Interviewer: The target is a 4'-phosphopantetheinyl transferase superfamily protein from Hominibacterium faecale: MKLLYCDIRKFPQELGPLIRLLPESRREKMDRYLRREDRLRCLGGGLLLCHWLGKGYEKRLSYNPYGKPLLNGKGTFNLSHSGDFVVLAAADQTVGADVQQQEPGDLPAMAKVSFHPKERRLFLASQQQRELFYSIWTLKESYMKAVGKGFSLPSTSFSISFSGGKAGIDGDDSYHLKEIPFFPGYSLAVCCKQPVEEVRPEEITAKDW

The starting design is a 76-residue minibinder: MMRKELIELFAKILEEGMEKILKKPPNIIEEEGEKILEEIIDEAEELVEIDEELKEEFKEIQLEFKLRLKSFMKSQ

Modelled complex:
Amino acid sequence: MKLLYCDIRKFPQELGPLIRLLPESRREKMDRYLRREDRLRCLGGGLLLCHWLGKGYEKRLSYNPYGKPLLNGKGTFNLSHSGDFVVLAAADQTVGADVQQQEPGDLPAMAKVSFHPKERRLFLASQQQRELFYSIWTLKESYMKAVGKGFSLPSTSFSISFSGGKAGIDGDDSYHLKEIPFFPGYSLAVCCKQPVEEVRPEEITAKDW
Amino acid sequence: MMRKELIELFAKILEEGMEKILKKPPNIIEEEGEKILEEIIDEAEELVEIDEELKEEFKEIQLEFKLRLKSFMKSQ
């Protein structure tokens, strides 16, 4: 598995050279955003795709009925962005990824509507509720994105479980989960149809584009 | 039961509204989607008579849809 990221705070003031690397469809998408951070996250996603798949990557993409992008008909890459970061996961098999800034909020209320009852019990009993919430959240999101069925897979219908220091899905041993150490205040998780070996996020910067 | 039927009606209205939101361009969804969702919620609350006993359940359904919207935007 490869795991790439970029930090939108490190983009140069002059974006022209970077924007010219994007396919027209991505440039048009970027141009529709009003807010700078949204534009930069859109740019970062396109640059990660160009880096991994090469220029013209859009010609190799298709989409499943739920809008998940497929490479040569397979879900072998996945994008996620949150806060300052954009992340690309790529594998030989179906993959999902989720990065999430650990925002303030009513975490018990969020867990009630989004977590399976087993997960809610773990969360409520935890001495580190914020960290556990976003750990479970990103693991669930990465699984849902790997499956690629959008809202047709309710988040409350399945449970993350922890055994021997590893996360898994109760009743589904065909998907493999891993939490990935990332920056303070962020959670990052990946899900793949093959075992996830140790992987370190690799930063892609202006030097690489 | 009446309470169950009101909850299901409220959820159905929000589901139909969400489908309309998700058909919009990604920039509109990300920048205005929450506002549009709040307008749909307000309309649904006017159509469904809400009493004190249902307020918490309606708040939970609203939160569920707000979280689904945020999740959708992170993958764009």

Where do they meet?

Designer: The binder's helix 3 lies along target Ala109, Met110, Lys112 and Val113, then passes Trp137, Glu141 and Lys145 to reach Asp98 and Gln100. Helix 2 meets the target's stretch from Lys29 to Asp38, and helix 1 touches target Phe151. These structures and all binding effects are model predictions, and experiments might show something different.

Interviewer: The starting design is our first template, meaning the best design so far. The opening round is L67I, in helix 3, where the leucine rests against target Met110 and Trp137. Is it an upgrade?

Designer: No, a predicted downgrade. Ile67 touches the same residues, but binder Pro26 leaves target Lys29, and binder Asn27 loses its hydrogen bond to the target's Arg32 backbone. Isoleucine branches closer to the backbone, which may seat the helix differently. Leucine stays.

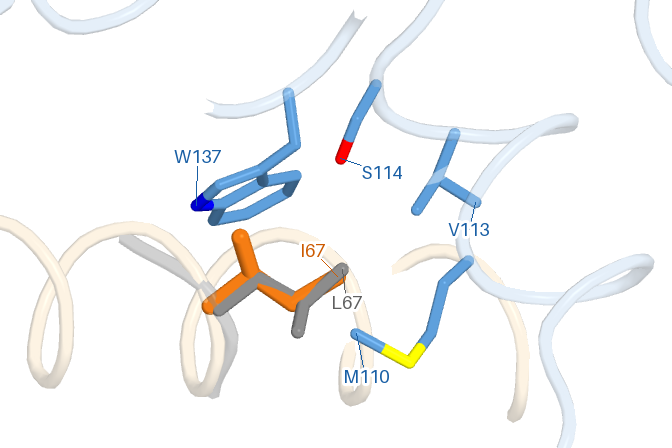
L67I beside target Met110 and Trp137, with the old side chain gray, the new one orange and target residues blue. In every panel, a dashed line is a polar contact in that particular model; the description keeps to bonds found in a majority of the models.

Interviewer: E64Y replaces a helix 3 glutamate lying against target Val113. Which binds more strongly, variant or template?

Designer: The variant appears stronger in the prediction. Tyr64 keeps that contact and hydrogen-bonds to the backbone of target Ser155. Binder Met18 also reaches target Phe151, though helix 2 gives up some contacts. An aromatic ring probably suits the nonpolar valine better than a carboxylate does. E64Y joins the template.

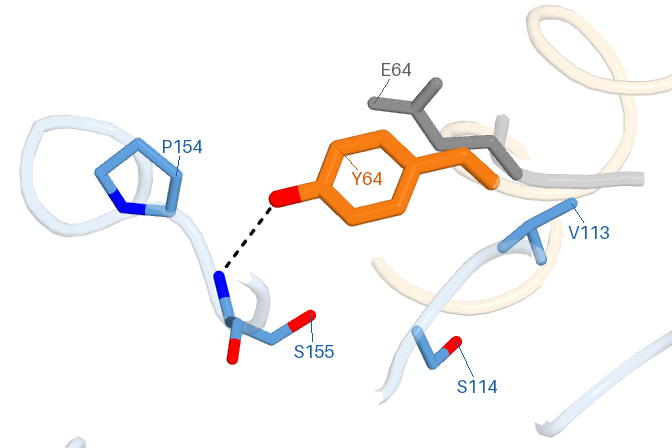
E64Y with target Val113, Pro154 and Ser155.

Interviewer: Further along helix 3, Ser71 hydrogen-bonds to target Glu141. Does S71R disrupt association?

Designer: Yes, predicted association is severely disrupted. Arg71 makes a salt bridge with Glu141, touches target Trp137 and hydrogen-bonds to target Ser155. Yet binder Tyr64 loses its own bond to Ser155, and binder Met18 leaves target Phe151. The long side chain may gain its contacts by pushing the rest of the interface out of place. Serine stays.

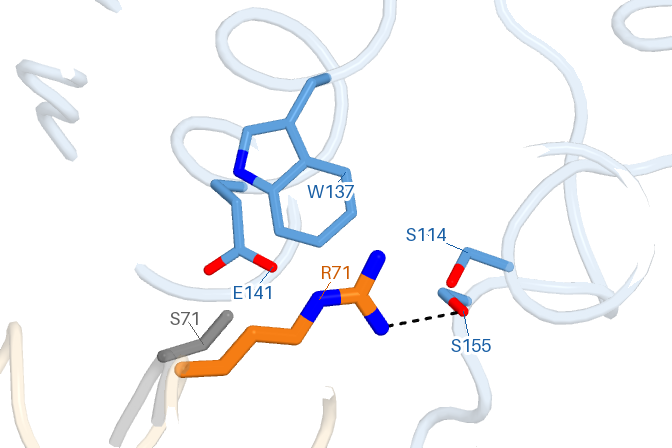
S71R with target Trp137, Glu141 and Ser155.

Interviewer: L67Q puts an amide in place of the leucine touching target Met110 and Trp137. An upgrade?

Designer: No, it is computed to be a downgrade. Gln67 keeps both neighbors and adds a hydrogen bond to target Ser114. That bond probably fails to repay the cost of taking a polar group out of water and into a greasy patch. The template is unchanged.

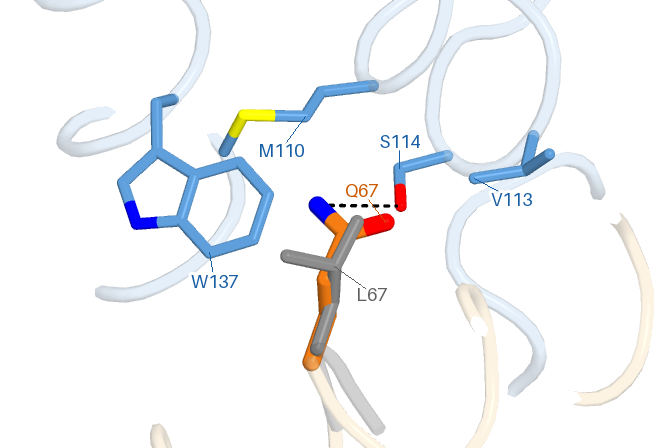
L67Q with target Met110, Ser114 and Trp137.

Interviewer: At the end of helix 3, Ser75 hydrogen-bonds to target Lys145. How does S75W rank against the template?

Designer: The variant is predicted to bind more strongly. Trp75 lies against target Met144, Lys145 and Gly150 and hydrogen-bonds to Glu141. Its broad ring and polar NH seem to suit this mixed surface well enough to outweigh hydrogen bonds lost at binder Tyr64, Lys74 and Gln76. The template now carries E64Y and S75W.

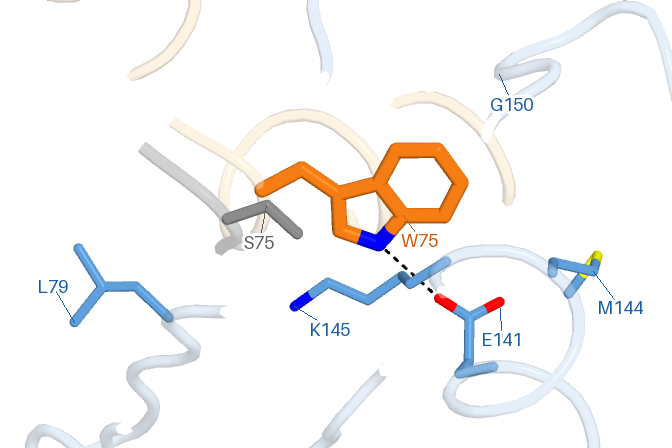
S75W with target Glu141, Met144, Lys145 and Gly150.

Interviewer: Binder Arg68, in helix 3, now forms a salt bridge with target Glu141 and leans on Met144 and Phe151. Does R68H disrupt association?

Designer: Yes, modelled association suffers. His68 keeps the nonpolar contacts and hydrogen-bonds to target Ser155, but the salt bridge goes, as does binder Trp75's bond to Glu141. A shorter, mostly neutral histidine is probably a poorer partner for that acid. Arginine stays.

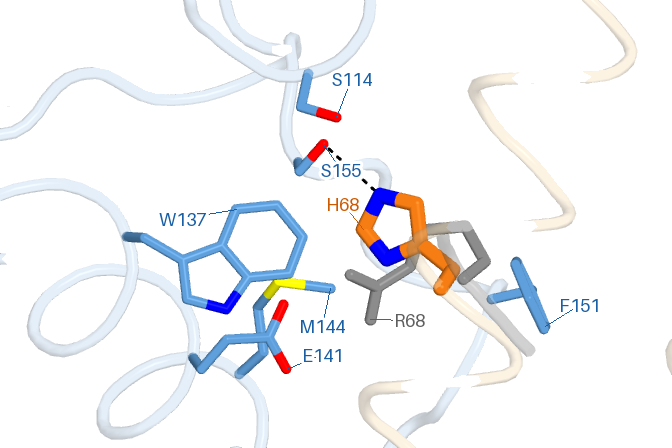
R68H with target Glu141, Met144, Phe151 and Ser155.

Interviewer: I29V trims a helix 2 isoleucine that has no lasting contact with the target. Is that an upgrade?

Designer: No, the prediction is a downgrade, so isoleucine stays. Val29 does not engage the target either, while binder Glu31 loses its packing against target Arg35 and Asp38. The effect looks indirect, perhaps through weaker support for helix 2.

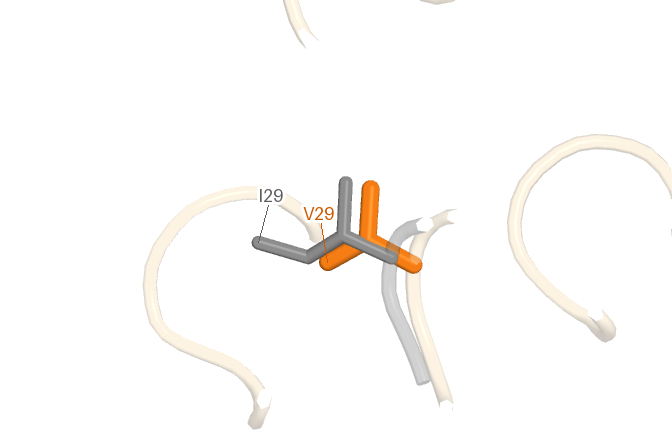
I29V, with no target residue close enough to be drawn.

Interviewer: The binder ends in Gln76, whose backbone hydrogen-bonds to target Lys29. Which is stronger, Q76F or the template?

Designer: The template is expected to bind more strongly, and it stands. Phe76 keeps the backbone bond, but its ring finds no steady partner, and helix 2 loses hydrogen bonds to the target backbone at Arg32 and Arg35. An exposed hydrophobic ring may offer nothing in return.

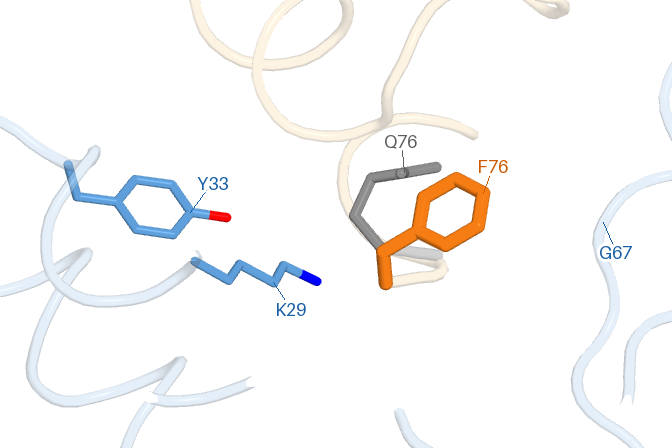
Q76F with target Lys29, Tyr33 and Gly67.

Interviewer: Glu31, in helix 2, touches target Tyr33, Leu34, Arg35 and Asp38. It hydrogen-bonds to the backbone of Leu34 and Arg35, but sits near Asp38's like charge. Does E31K disrupt association?

Designer: Yes, the predicted association weakens. Lys31 holds no steady contact with the target, and binder Pro26 leaves target Lys29. Reversing the charge removes a repulsion, but the backbone hydrogen bonds probably matter more, and lysine's side chain cannot accept them. Glutamate stays.

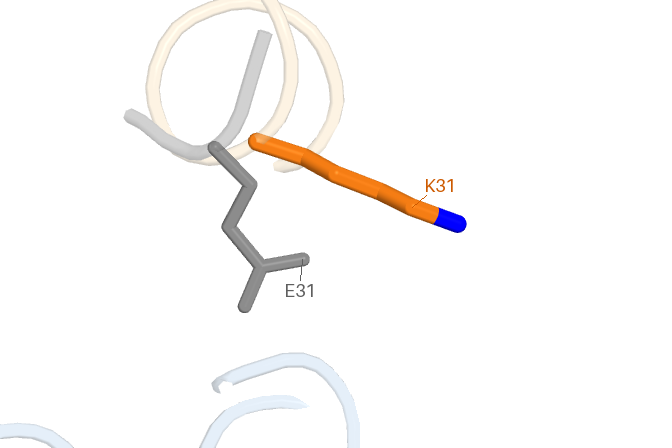
E31K, with the old binder laid onto the new pose and no target residue near enough to be drawn.

Interviewer: E31T swaps that same backbone-binding glutamate for a small, neutral residue. Is this replacement an upgrade?

Designer: No, a modelled downgrade. Thr31 touches target Arg32 and Tyr33 but makes none of the glutamate's hydrogen bonds. Binder Glu30 gains a salt bridge to target Lys29, while binder Pro26 and Asn27 lose contacts. Threonine seems too short to reach the loop's backbone, and the template holds.

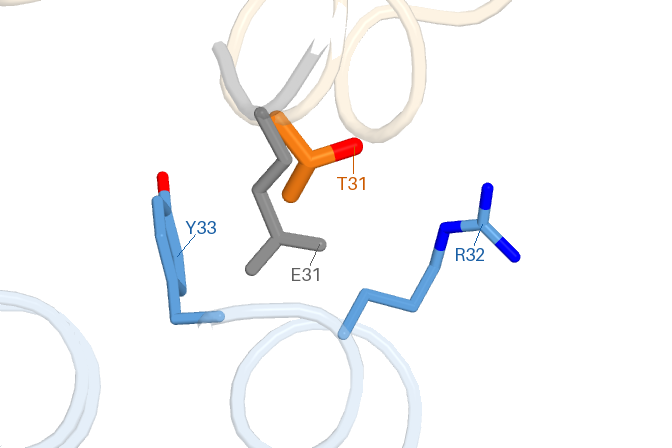
E31T with target Arg32 and Tyr33, the old binder laid onto the new pose.

Interviewer: Leu69, in helix 3, makes no consistent target contact. How does L69F rank against the template?

Designer: The template is predicted to bind more strongly and is kept. Phe69 only grazes target Phe151, while binder Pro26 and Asn27 lose contacts with target Lys29, Arg32 and Tyr33. The extra bulk may shift the binder's helices, though the contacts don't establish that.

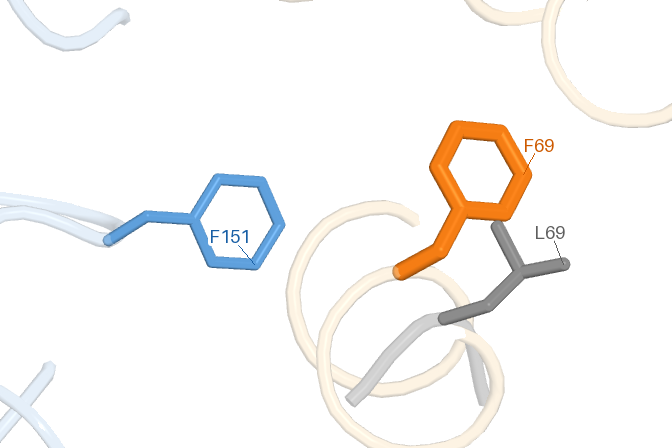
L69F with target Phe151.

Interviewer: In the current template, binder Leu67 rests against target Met110. Does L67H disrupt association?

Designer: Yes, and the computed loss is large. His67 touches target Met110 and Trp137, but binder Arg68 loses its salt bridge to target Glu141. Taken with isoleucine and glutamine, this suggests the position needs both leucine's nonpolar character and its shape. Leucine stays.

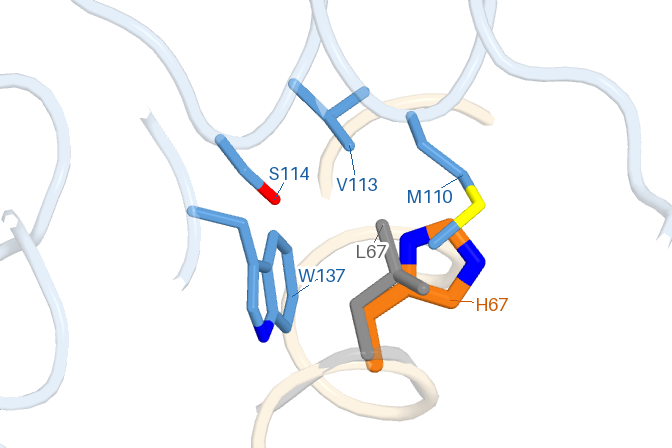
L67H with target Met110, Val113 and Trp137.

Interviewer: A helical turn earlier, binder Leu63 sits against target Ala109 and Val113. Is L63K an upgrade?

Designer: No, a steep predicted downgrade, so it is dropped. The variant cannot be placed reliably on the target, which leaves its contacts unknown. A plausible cause is the cost of putting a charge against small hydrophobic side chains.

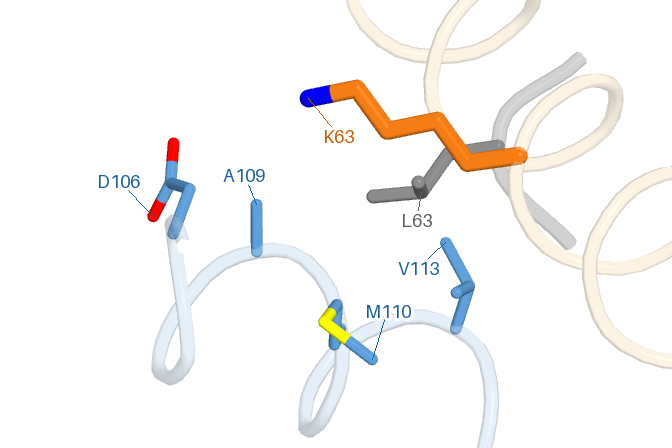
L63K with target Ala109, Met110 and Val113.

Interviewer: E31D keeps the charge but shortens the side chain that bonds to the backbone of target Leu34 and Arg35. Which binds more strongly?

Designer: The template, according to the prediction. Asp31 touches only Leu34, without those hydrogen bonds, and binder Asn27 loses contacts too. Charge alone appears insufficient. With lysine and threonine also falling short, the loop seems to need an acceptor with glutamate's reach, and Glu31 stays.

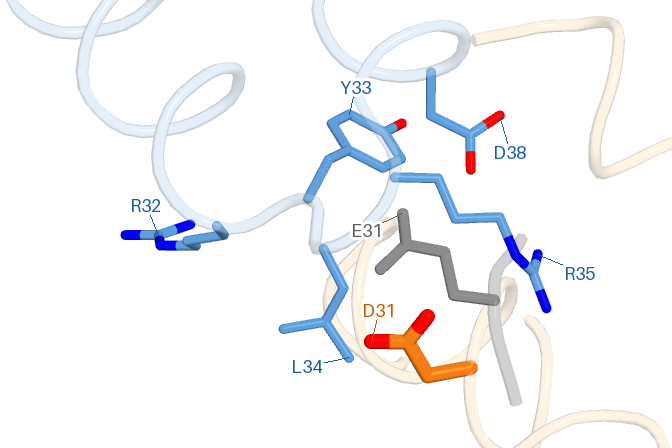
E31D with target Tyr33, Leu34, Arg35 and Asp38.

Interviewer: Next door, binder Glu30 touches and hydrogen-bonds to target Tyr33, and also lies near target Asp38. Does E30M disrupt association?

Designer: No, predicted association is essentially unaffected. Met30 still lies against Tyr33, with neither the hydrogen bond nor the charge repulsion, and binder Asn27 and Glu31 lose some contacts. The losses and the relief may roughly cancel. The template keeps glutamate.

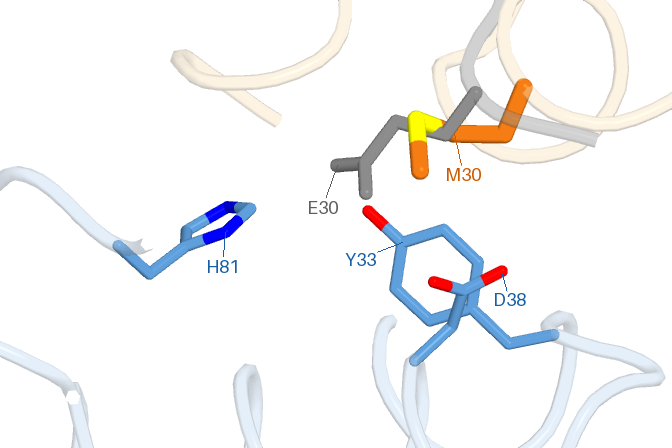
E30M with target Tyr33, Asp38 and His81.

Interviewer: F65L replaces a helix 3 phenylalanine with no stable target contact. An upgrade?

Designer: No, it is expected to be a downgrade. Leu65 just brushes target Phe151, while binder Pro26 leaves target Lys29 and binder Glu31 lets go of target Arg35. The phenylalanine may help hold the binder's helices in position, and it stays.

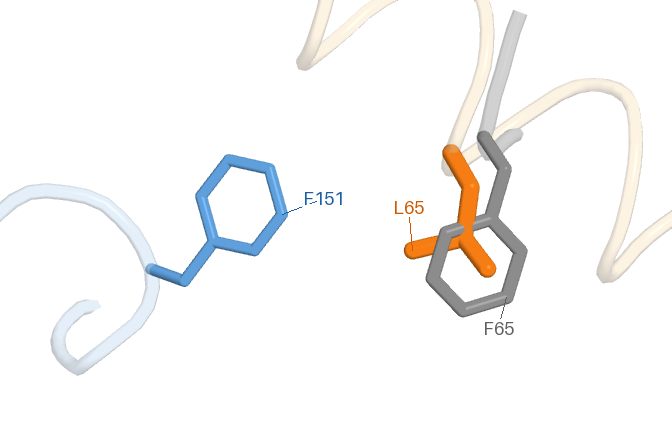
F65L with target Phe151.

Interviewer: Which design comes out best overall?

Designer: The one carrying E64Y and S75W, which has a confidently modelled interface and is predicted to bind better than the start: MMRKELIELFAKILEEGMEKILKKPPNIIEEEGEKILEEIIDEAEELVEIDEELKEEFKEIQLYFKLRLKSFMKWQ

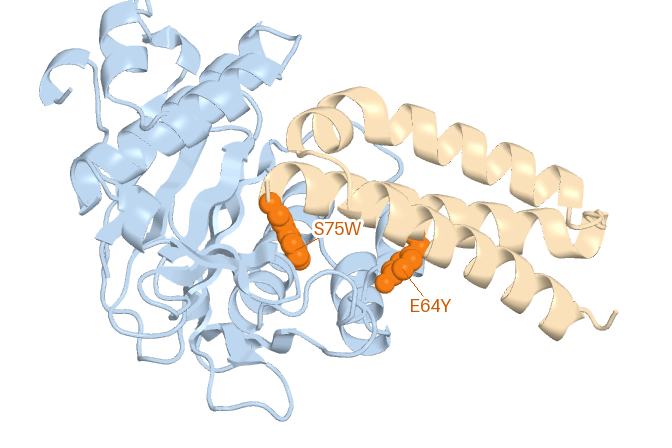
The whole final complex, with the target pale blue, the binder pale orange and the side chains from E64Y and S75W as orange spheres.

Interviewer: So what does this target want from a binder?

Designer: On helix 3, the predictions favor leucines at 63 and 67 and tyrosine at 64, covering the nonpolar patch of target Ala109, Met110 and Val113. Around target Glu141, they favor arginine at 68 for a salt bridge, a small serine at 71, and tryptophan at 75 for packing and a hydrogen bond. Binder Glu60 and Lys74 add salt bridges to target Lys112 and Asp98, though no replacement tests them.

On helix 2, they favor glutamate at 31, long enough to reach the target's loop backbone, while position 30 tolerates methionine. They disfavor lysine at 63, polar or beta-branched residues at 67, arginine at 71 and phenylalanine at 76. They also favor keeping binder Ile29, Phe65 and Leu69, which may support the interface from behind. A new hydrogen bond or salt bridge does not by itself improve predicted binding, so each is best weighed against what the rest of the interface loses.